# A minibinder against a Hyunsoonleella lipocalin

The target was a lipocalin family protein from Hyunsoonleella.

Target sequence: MKKLFLIFSVLALTFSSCGEDDGGGGGDTSGGSDPLVGTWKLISGSINGSLVVLDACQKMETIIVSSNGTFTSESFDDNGSGGCDSDGVDNGRWENVGGGSYKITSEIGTPDEDEFTAPFAFSGNTFSVTVMDDGDTVVQVFQKQ

Starting minibinder: MEIRVRKRGDRVIVEIDGVRIEGRIRPDPKYVEFELPSGRIVRRRVEFIPSRKFAYLIVALAQ

Folding the sequences together gives this model.
């Protein structure tokens, strides 16, 4: 495309929510202390600046990021009968590649296995990830549990 | 603009300001196929992490 799309990339290597001066400290990569490690729930998403209205089942989406470089992701869909059905569990791996970026490998061991590298922005108890694809921009925000 | 995505089994419905765009999820490799209001068929692989329901939106908007 001939139009450049500006993405606000936050080059924050680390943040400390308790006021520690962690920004210039040790690396943000050590299995047990990476800011991505934790349990996270989807709280918002947008495409091209427009918010997506999330229903109750969609708000149950949960990512569990483990210090051993793995994660699981489980999403839920309205089943049409007043309940929520799991859409299955995605098993993946993650790697902090420095500079605020992470390499993510998703759906490992399936025909849909894929990987990408993207910046993650951490703020308070949230992270956001921005994915640009063919002129569209998706932003997803997760909150630490 | 009001955007909603719903999935039930292999069916996906995207609503944009009340206009419904219906699609199907196909296997091996997984992709989504939408029939647009014009009758045009749009197909795309589902590539997104962490939430693939947003990938369905990108495909539905690839007009």
């Amino acid at each position: 495309m001939k139009k450049l799309f500006l993405i606000f990339s936050v080059l924050a290597l680390t943040f400390s929510s308790c006021g520690e001066d962690d920004g210039g400290g040790g690396g943000d990569t050590s299995g047990g202390s990476d800011p991505l490690v934790g349990t996270w729930k989807l709280i918002s998403g947008s495409i091209n600046g427009s918010l997506v209205v999330l229903d109750a089942c969609q708000k149950m989406e949960t990512i569990i990021v483990s210090s051993n470089g793995t994660f699981t992701s489980e999403s839920f869909d309205d089943n049409g009968s007043g309940g929520c059905d799991s859409d299955g569990v995605d098993n993946g791996r993650w790697e902090n590649v420095g500079g605020g970026s992470y390499k993510i490998t998703s759906e490992i061991g399936t025909p849909d296995e894929d990987e990408f590298t993207a910046p993650f922005a951490f703020s308070g108890n949230t992270f956001s990830v921005t994915v640009m694809d063919d002129g569209d921009t998706v932003v997803q925000v997760f909150q630490k549990q | 603009m009001e955007i909603r995505v719903r999935k039930r089994g292999d069916r996906v419905i995207v609503e944009i300001d009340g206009v419904r765009i219906e699609g199907r999820i196909r296997p091996d490799p997984k992709y989504v196929e939408f029939e647009l209001p014009s009758g045009r068929i749009v197909r795309r692989r589902v590539e997104f992490i962490p939430s693939r329901k947003f990938a369905y939106l990108i495909v539905a908007l690839a007009q």

All structures and binding effects were predicted from computer models of the interface, and none was measured.

## Around the binder's helix

The predicted affinity conferred by glutamine in place of Ser51 and serine in place of Lys53 trailed that of the starting design. Gln51, in the loop before the helix, kept serine's hydrogen bonds to target Glu61 and Gln140, but helical Ser53 hardly reached target Gln58, against which lysine had rested. The shorter side chain may have been the cost, though neither mutation was tested alone.

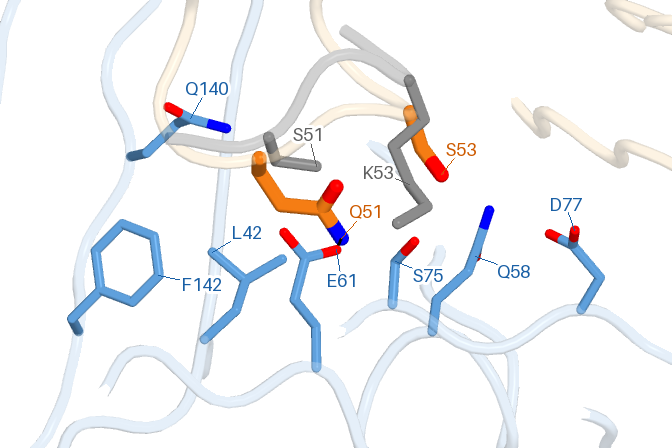
Glutamine in place of Ser51 and serine in place of Lys53 near target Gln58, Glu61 and Gln140, with old side chains gray, new ones orange and target residues blue. Here and below, any dashes link polar atoms that lie close in one sampled model; a bond that most other predictions lack is treated as absent in the text.

With arginine in place of Lys30 and tyrosine in place of Lys53, predicted binding improved. Arg30, in a loop, preserved the salt bridges to target Glu107 and Asp112. Tyr53 still lay against target Gln58 and added hydrogen bonds to Asp77 and the Phe76 backbone. These bonds offered a plausible explanation, although the mutations were not separated. The pair became the current lead.

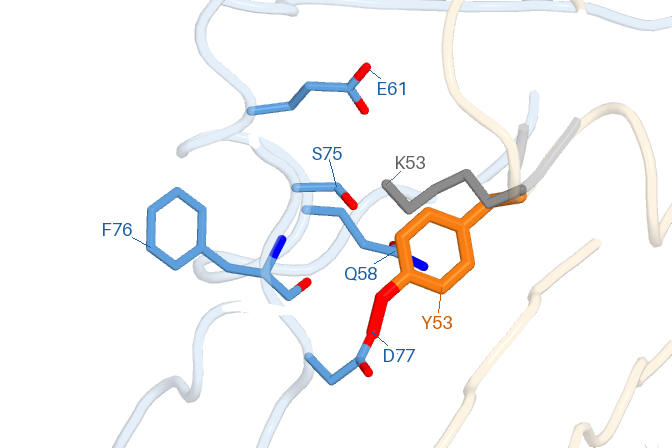
Tyrosine in place of Lys53, with target Gln58, Phe76 and Asp77.

Methionine in place of Phe54 likely made the design a looser binder than the current lead. The ring had projected from the helix onto target Gly45, Ser46, Val52, Leu54, Val138 and Gln140, whereas methionine made no lasting contact. Glycine leaves an open space on a strand, which a flat ring probably covered better than a flexible chain.

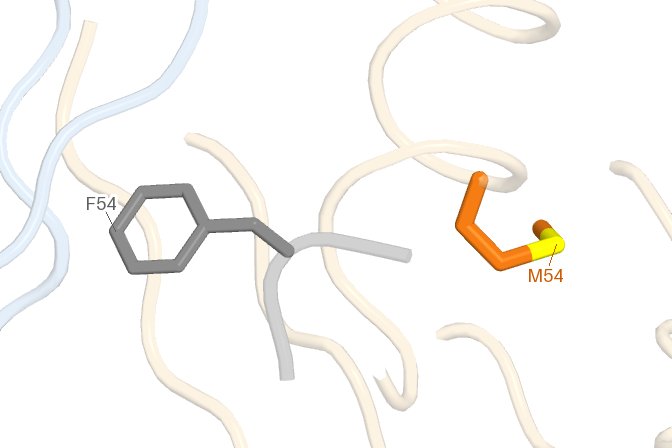
Methionine in place of Phe54, with the old binder overlaid on the new pose.

## The first strand and the loop before the helix

In this binder, lysine in place of Arg6 did not appreciably alter predicted binding. Arginine had reached from the first strand to form salt bridges with target Asp55 and Asp78, which lysine failed to maintain. Those bridges may have been worth little, or a new hydrogen bond from binder Arg45 to the target Pro111 backbone compensated. Arg6 was retained.

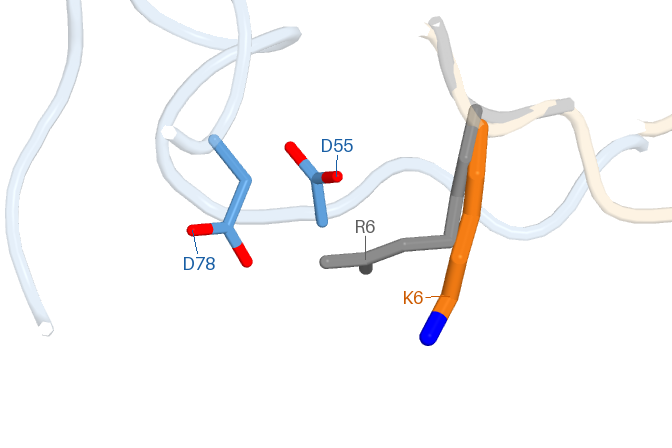
Lysine in place of Arg6, with target Asp55 and Asp78.

With the current lead as the baseline, aspartate in place of Pro50 sharply lowered predicted affinity. Proline had nestled against target Phe116, Val129, Gln140 and Phe142. Aspartate only grazed target Ser75, the binder moved, and its neighboring Phe48 and Ile49 lost contacts. Burying a carboxylate on so hydrophobic a patch was presumably too costly.

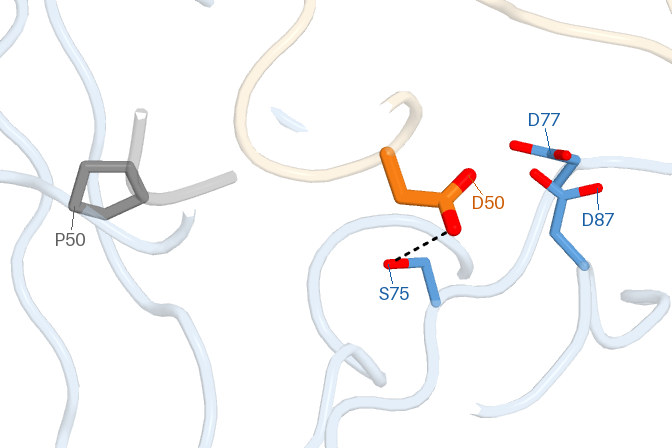
Aspartate in place of Pro50 near target Ser75, Asp77 and Asp87, with the old binder overlaid on the new pose.

Phenylalanine in place of Arg4, together with glutamate in place of Arg8, was likely detrimental to binding. On the first strand, Phe4 touched target Val53 as arginine had, but Glu8 gave up the packing and backbone hydrogen bond at target Asn79. A negative charge near target Asp78 may have been unwelcome, though its effect was not isolated.

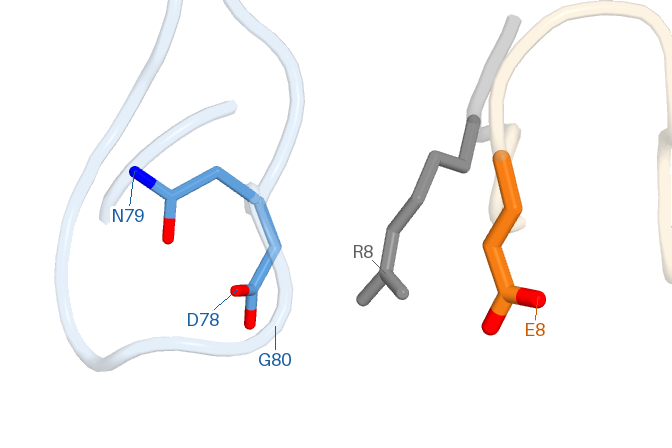
Glutamate in place of Arg8, with target Asp78, Asn79 and Gly80.

The computed affinity conferred by asparagine in place of Phe48 and tyrosine in place of Pro50 fell far below that of the current lead. Phe48 had covered target Ile104, Ser106 and Phe116, while Asn48 found no stable partner. Tyr50 left proline's patch and merely brushed target Ser9 as the binder repositioned. Either mutation could have dislodged the loop.

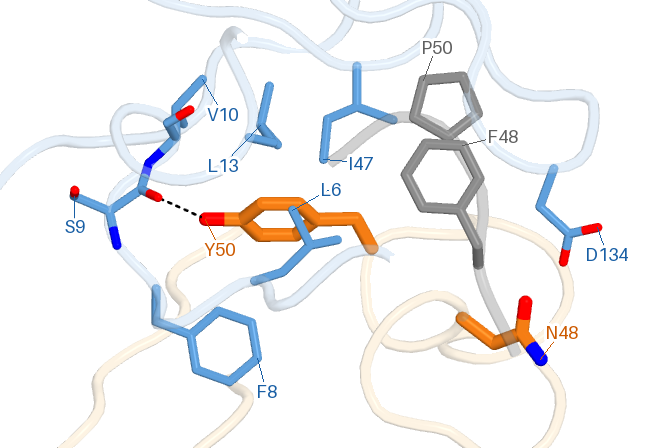
Asparagine in place of Phe48 and tyrosine in place of Pro50 near target Phe8 and Ser9, with the old binder overlaid on the new pose.

## The nonpolar face of the helix

With isoleucine in place of Phe54, predicted binding weakened. The ring's contacts around target Gly45 and Val52 vanished, the pose changed, and binder Arg30 lost its salt bridge to target Asp112. Hydrophobicity alone was apparently insufficient here.

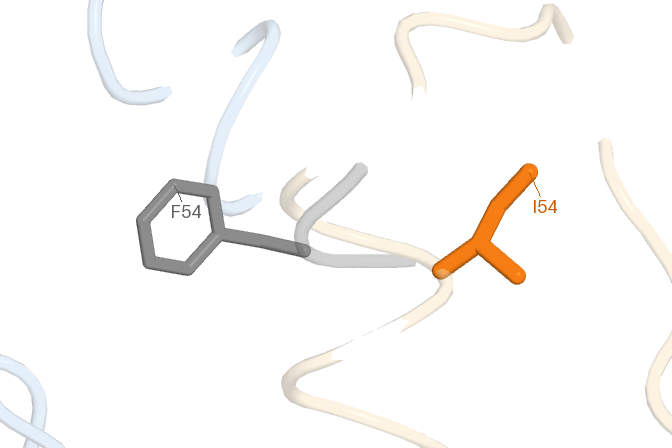
Isoleucine in place of Phe54, with the old binder overlaid on the new pose.

Leucine in place of Phe54 likely made the design a much looser binder. Leucine held on to target Val138 and Gln140 but missed Gly45 and Val52, and the binder was again displaced. The contacts did not explain why it fared worse than isoleucine.

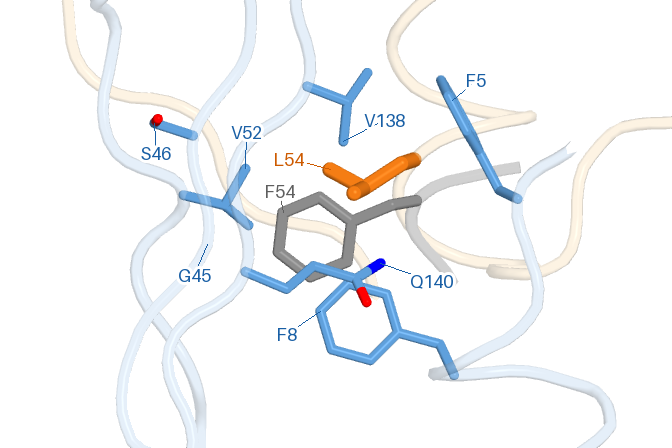
Leucine in place of Phe54, with target Gly45, Val52, Val138 and Gln140.

In this binder, alanine in place of Leu57 left predicted binding essentially unchanged. Leucine had leaned on target Ile47, which alanine scarcely reached. Binder Ile3 took up contact with that residue and gained a backbone hydrogen bond to target Leu51, perhaps offsetting the loss. The current lead kept Leu57.

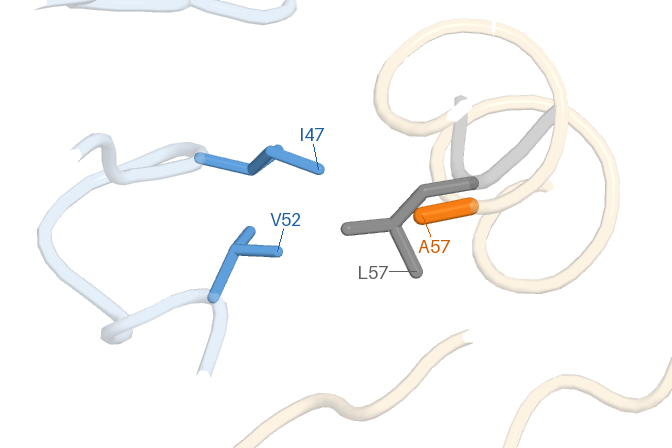
Alanine in place of Leu57, with target Ile47 and Val52.

## Polar positions around the nonpolar contacts

Against the current lead, tyrosine in place of Arg8 and arginine in place of Ser51 greatly lowered predicted affinity. Tyr8 lost the hold on target Asn79, and Arg51 traded serine's hydrogen bond to target Glu61 for a salt bridge to Asp87. The binder shifted, and its Ile49, Pro50 and Phe54 each shed hydrophobic contact, which the new bridge apparently could not repay. The blame could not be divided between the mutations.

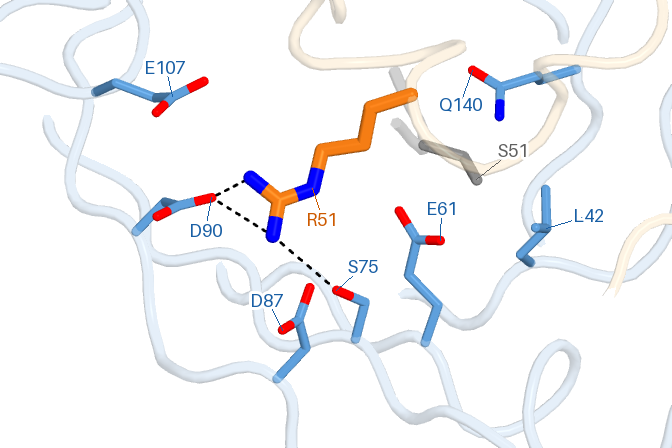
Arginine in place of Ser51, with target Glu61, Asp87 and Asp90.

Arginine in place of Glu2 was likely very detrimental to binding. Glutamate, near the binder's amino terminus, had only skimmed target Val53, and the variant could not be placed reliably on the target. So slight a contact did not explain the result, whose structural basis remained uncertain.

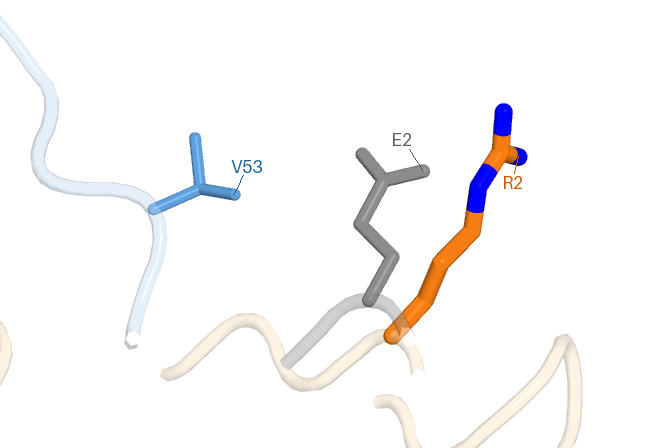
Arginine in place of Glu2 near target Val53, with the variant overlaid on the earlier pose.

## The loop and the surface beneath it

The predicted affinity conferred by methionine in place of Pro50 exceeded that of the current lead. Methionine kept contact with target Phe116, Val129 and Phe142 and extended to Ile63 and Ile104, while binder Phe48 gained a backbone hydrogen bond to target Asp114. A long, pliable, nonpolar chain seemed to fill this patch more completely. This variant became the current lead.

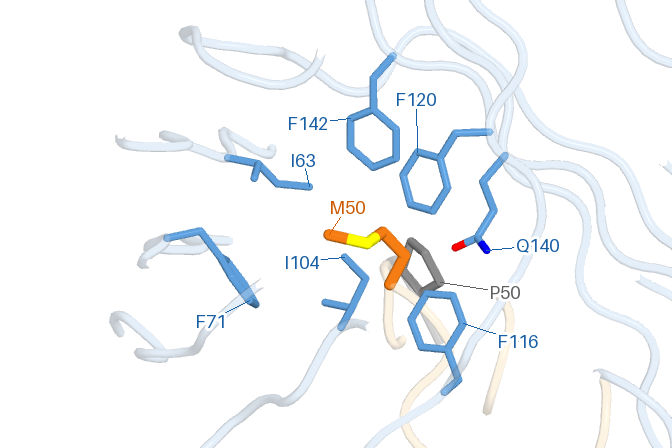
Methionine in place of Pro50, with target Ile63, Ile104, Phe116 and Phe142.

With valine in place of Phe48, modelled binding weakened. Valine touched target Ser106 and Glu107 but surrendered the ring's contacts with Ile104, Asp114 and Phe116, along with the backbone hydrogen bond. It was probably too short to replace them.

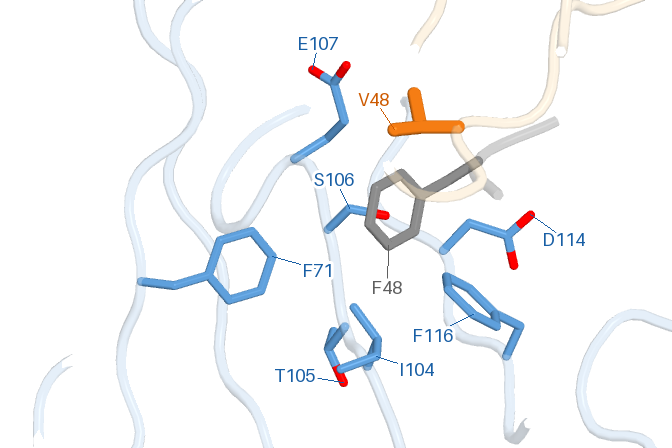
Valine in place of Phe48, with target Ile104, Ser106, Glu107 and Phe116.

Aspartate in place of Glu47, combined with valine in place of Met50, likely made the design a looser binder. Asp47 lost glutamate's salt bridge to target Lys3 and sat near the like charges of both Asp114 and Asp133. Val50 fell short of target Ile63 and Ile104. Repulsion and poorer filling were both plausible causes.

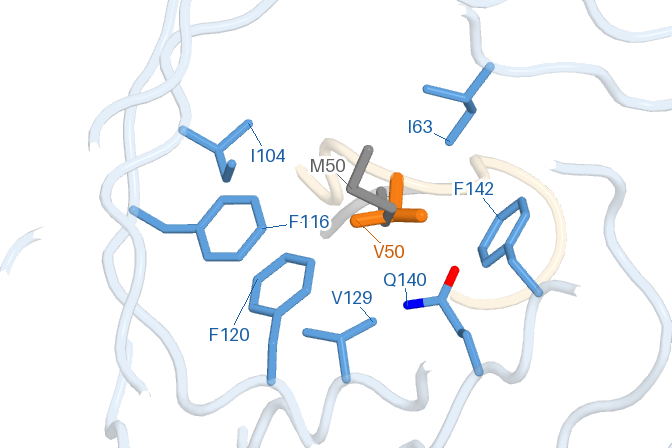
Valine in place of Met50, with target Ile63, Ile104, Phe116 and Phe142.

In this binder, proline in place of Glu47 boosted predicted binding. Proline made little contact itself and forfeited the bridge to target Lys3, but it removed a negative charge near target Asp133. Binder Phe48 spread onto target Thr105 and Glu115, and binder Arg45 hydrogen-bonded to the target Pro111 backbone. Reduced repulsion and a stiffer loop may both have helped. The mutation joined the current lead.

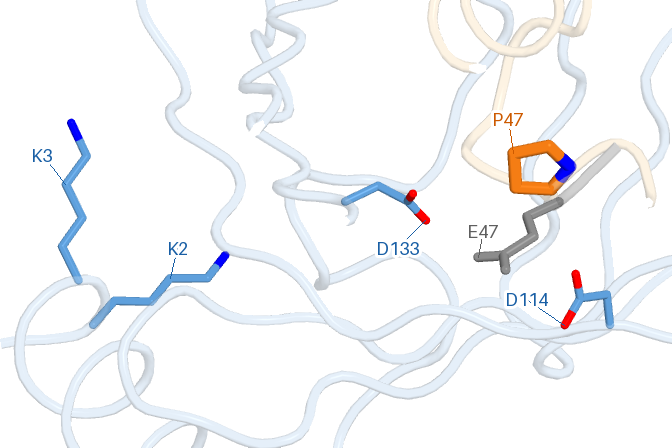
Proline in place of Glu47, with target Lys3, Asp114 and Asp133.

## The aromatic contacts of helix and loop

With the current lead as the baseline, histidine in place of Phe54 lowered predicted affinity severely. Histidine kept most of the ring's partners and hydrogen-bonded to target Gln140, but lost Leu42, while binder Phe48 lost its backbone bond to target Asp114. Together with the earlier substitutions, this suggested that the site needed a side chain both flat and nonpolar.

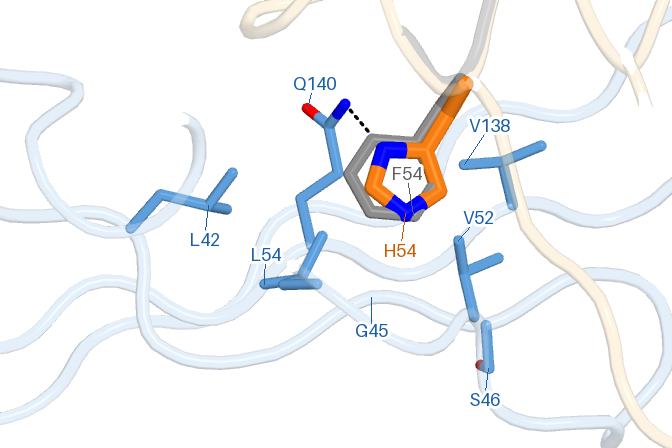
Histidine in place of Phe54, with target Leu42, Gly45, Val52 and Gln140.

Leucine in place of Ile3, together with lysine in place of Phe48, was likely neutral for binding. Leu3 kept the backbone pairing with target Val53, extended it to Leu51, and touched Ile47 and Ser50. Lys48 abandoned target Ile104 and Phe116 but formed a salt bridge to Glu107 and a hydrogen bond to the Asp112 backbone. Gains and losses may have cancelled, and neither mutation was kept.

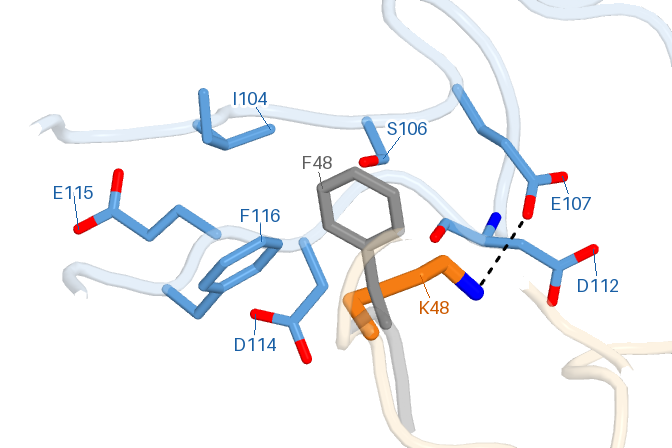
Lysine in place of Phe48, with target Glu107, Asp112 and Phe116.

## The interface as a whole

The best design came from the sixteenth round and carried Arg30, Pro47, Met50 and Tyr53. Its interface was modelled with confidence, and it was predicted to bind far better than the starting design.

Final minibinder: MEIRVRKRGDRVIVEIDGVRIEGRIRPDPRYVEFELPSGRIVRRRVPFIMSRYFAYLIVALAQ

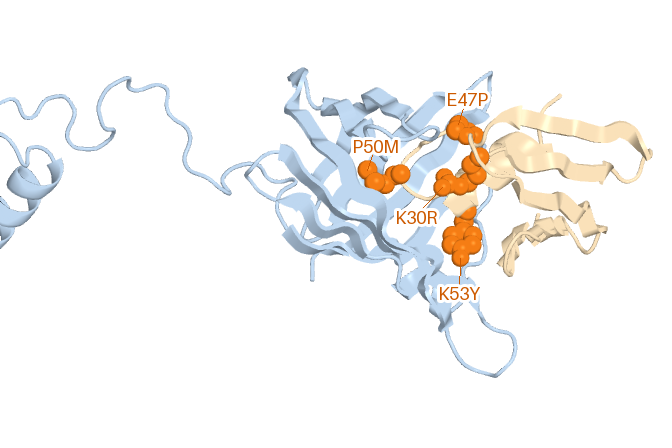
The final complex, with the target pale blue, the binder pale orange and the mutated side chains as orange spheres.

The predictions favored hydrophobic anchors of particular shape. Binder position 54 needed phenylalanine over target Gly45 and Val52, and methionine, isoleucine, leucine and histidine all did worse. Position 50 did best with methionine reaching target Ile63 and Ile104. Position 48 preferred phenylalanine to valine, although lysine was tolerated alongside Leu3.

Around these anchors, the predictions favored polar groups matched to an acidic surface: Arg30 beside target Glu107 and Asp112, Ser51 at target Glu61, Tyr53 at target Asp77, and uncharged proline at position 47. The first strand paired with target Val53 through its backbone, while the side chains of binder Arg6 and Leu57 mattered less. The changes to avoid were negative charge at positions 47 and 50, arginine at position 2 and, less certainly, the loss of Arg8.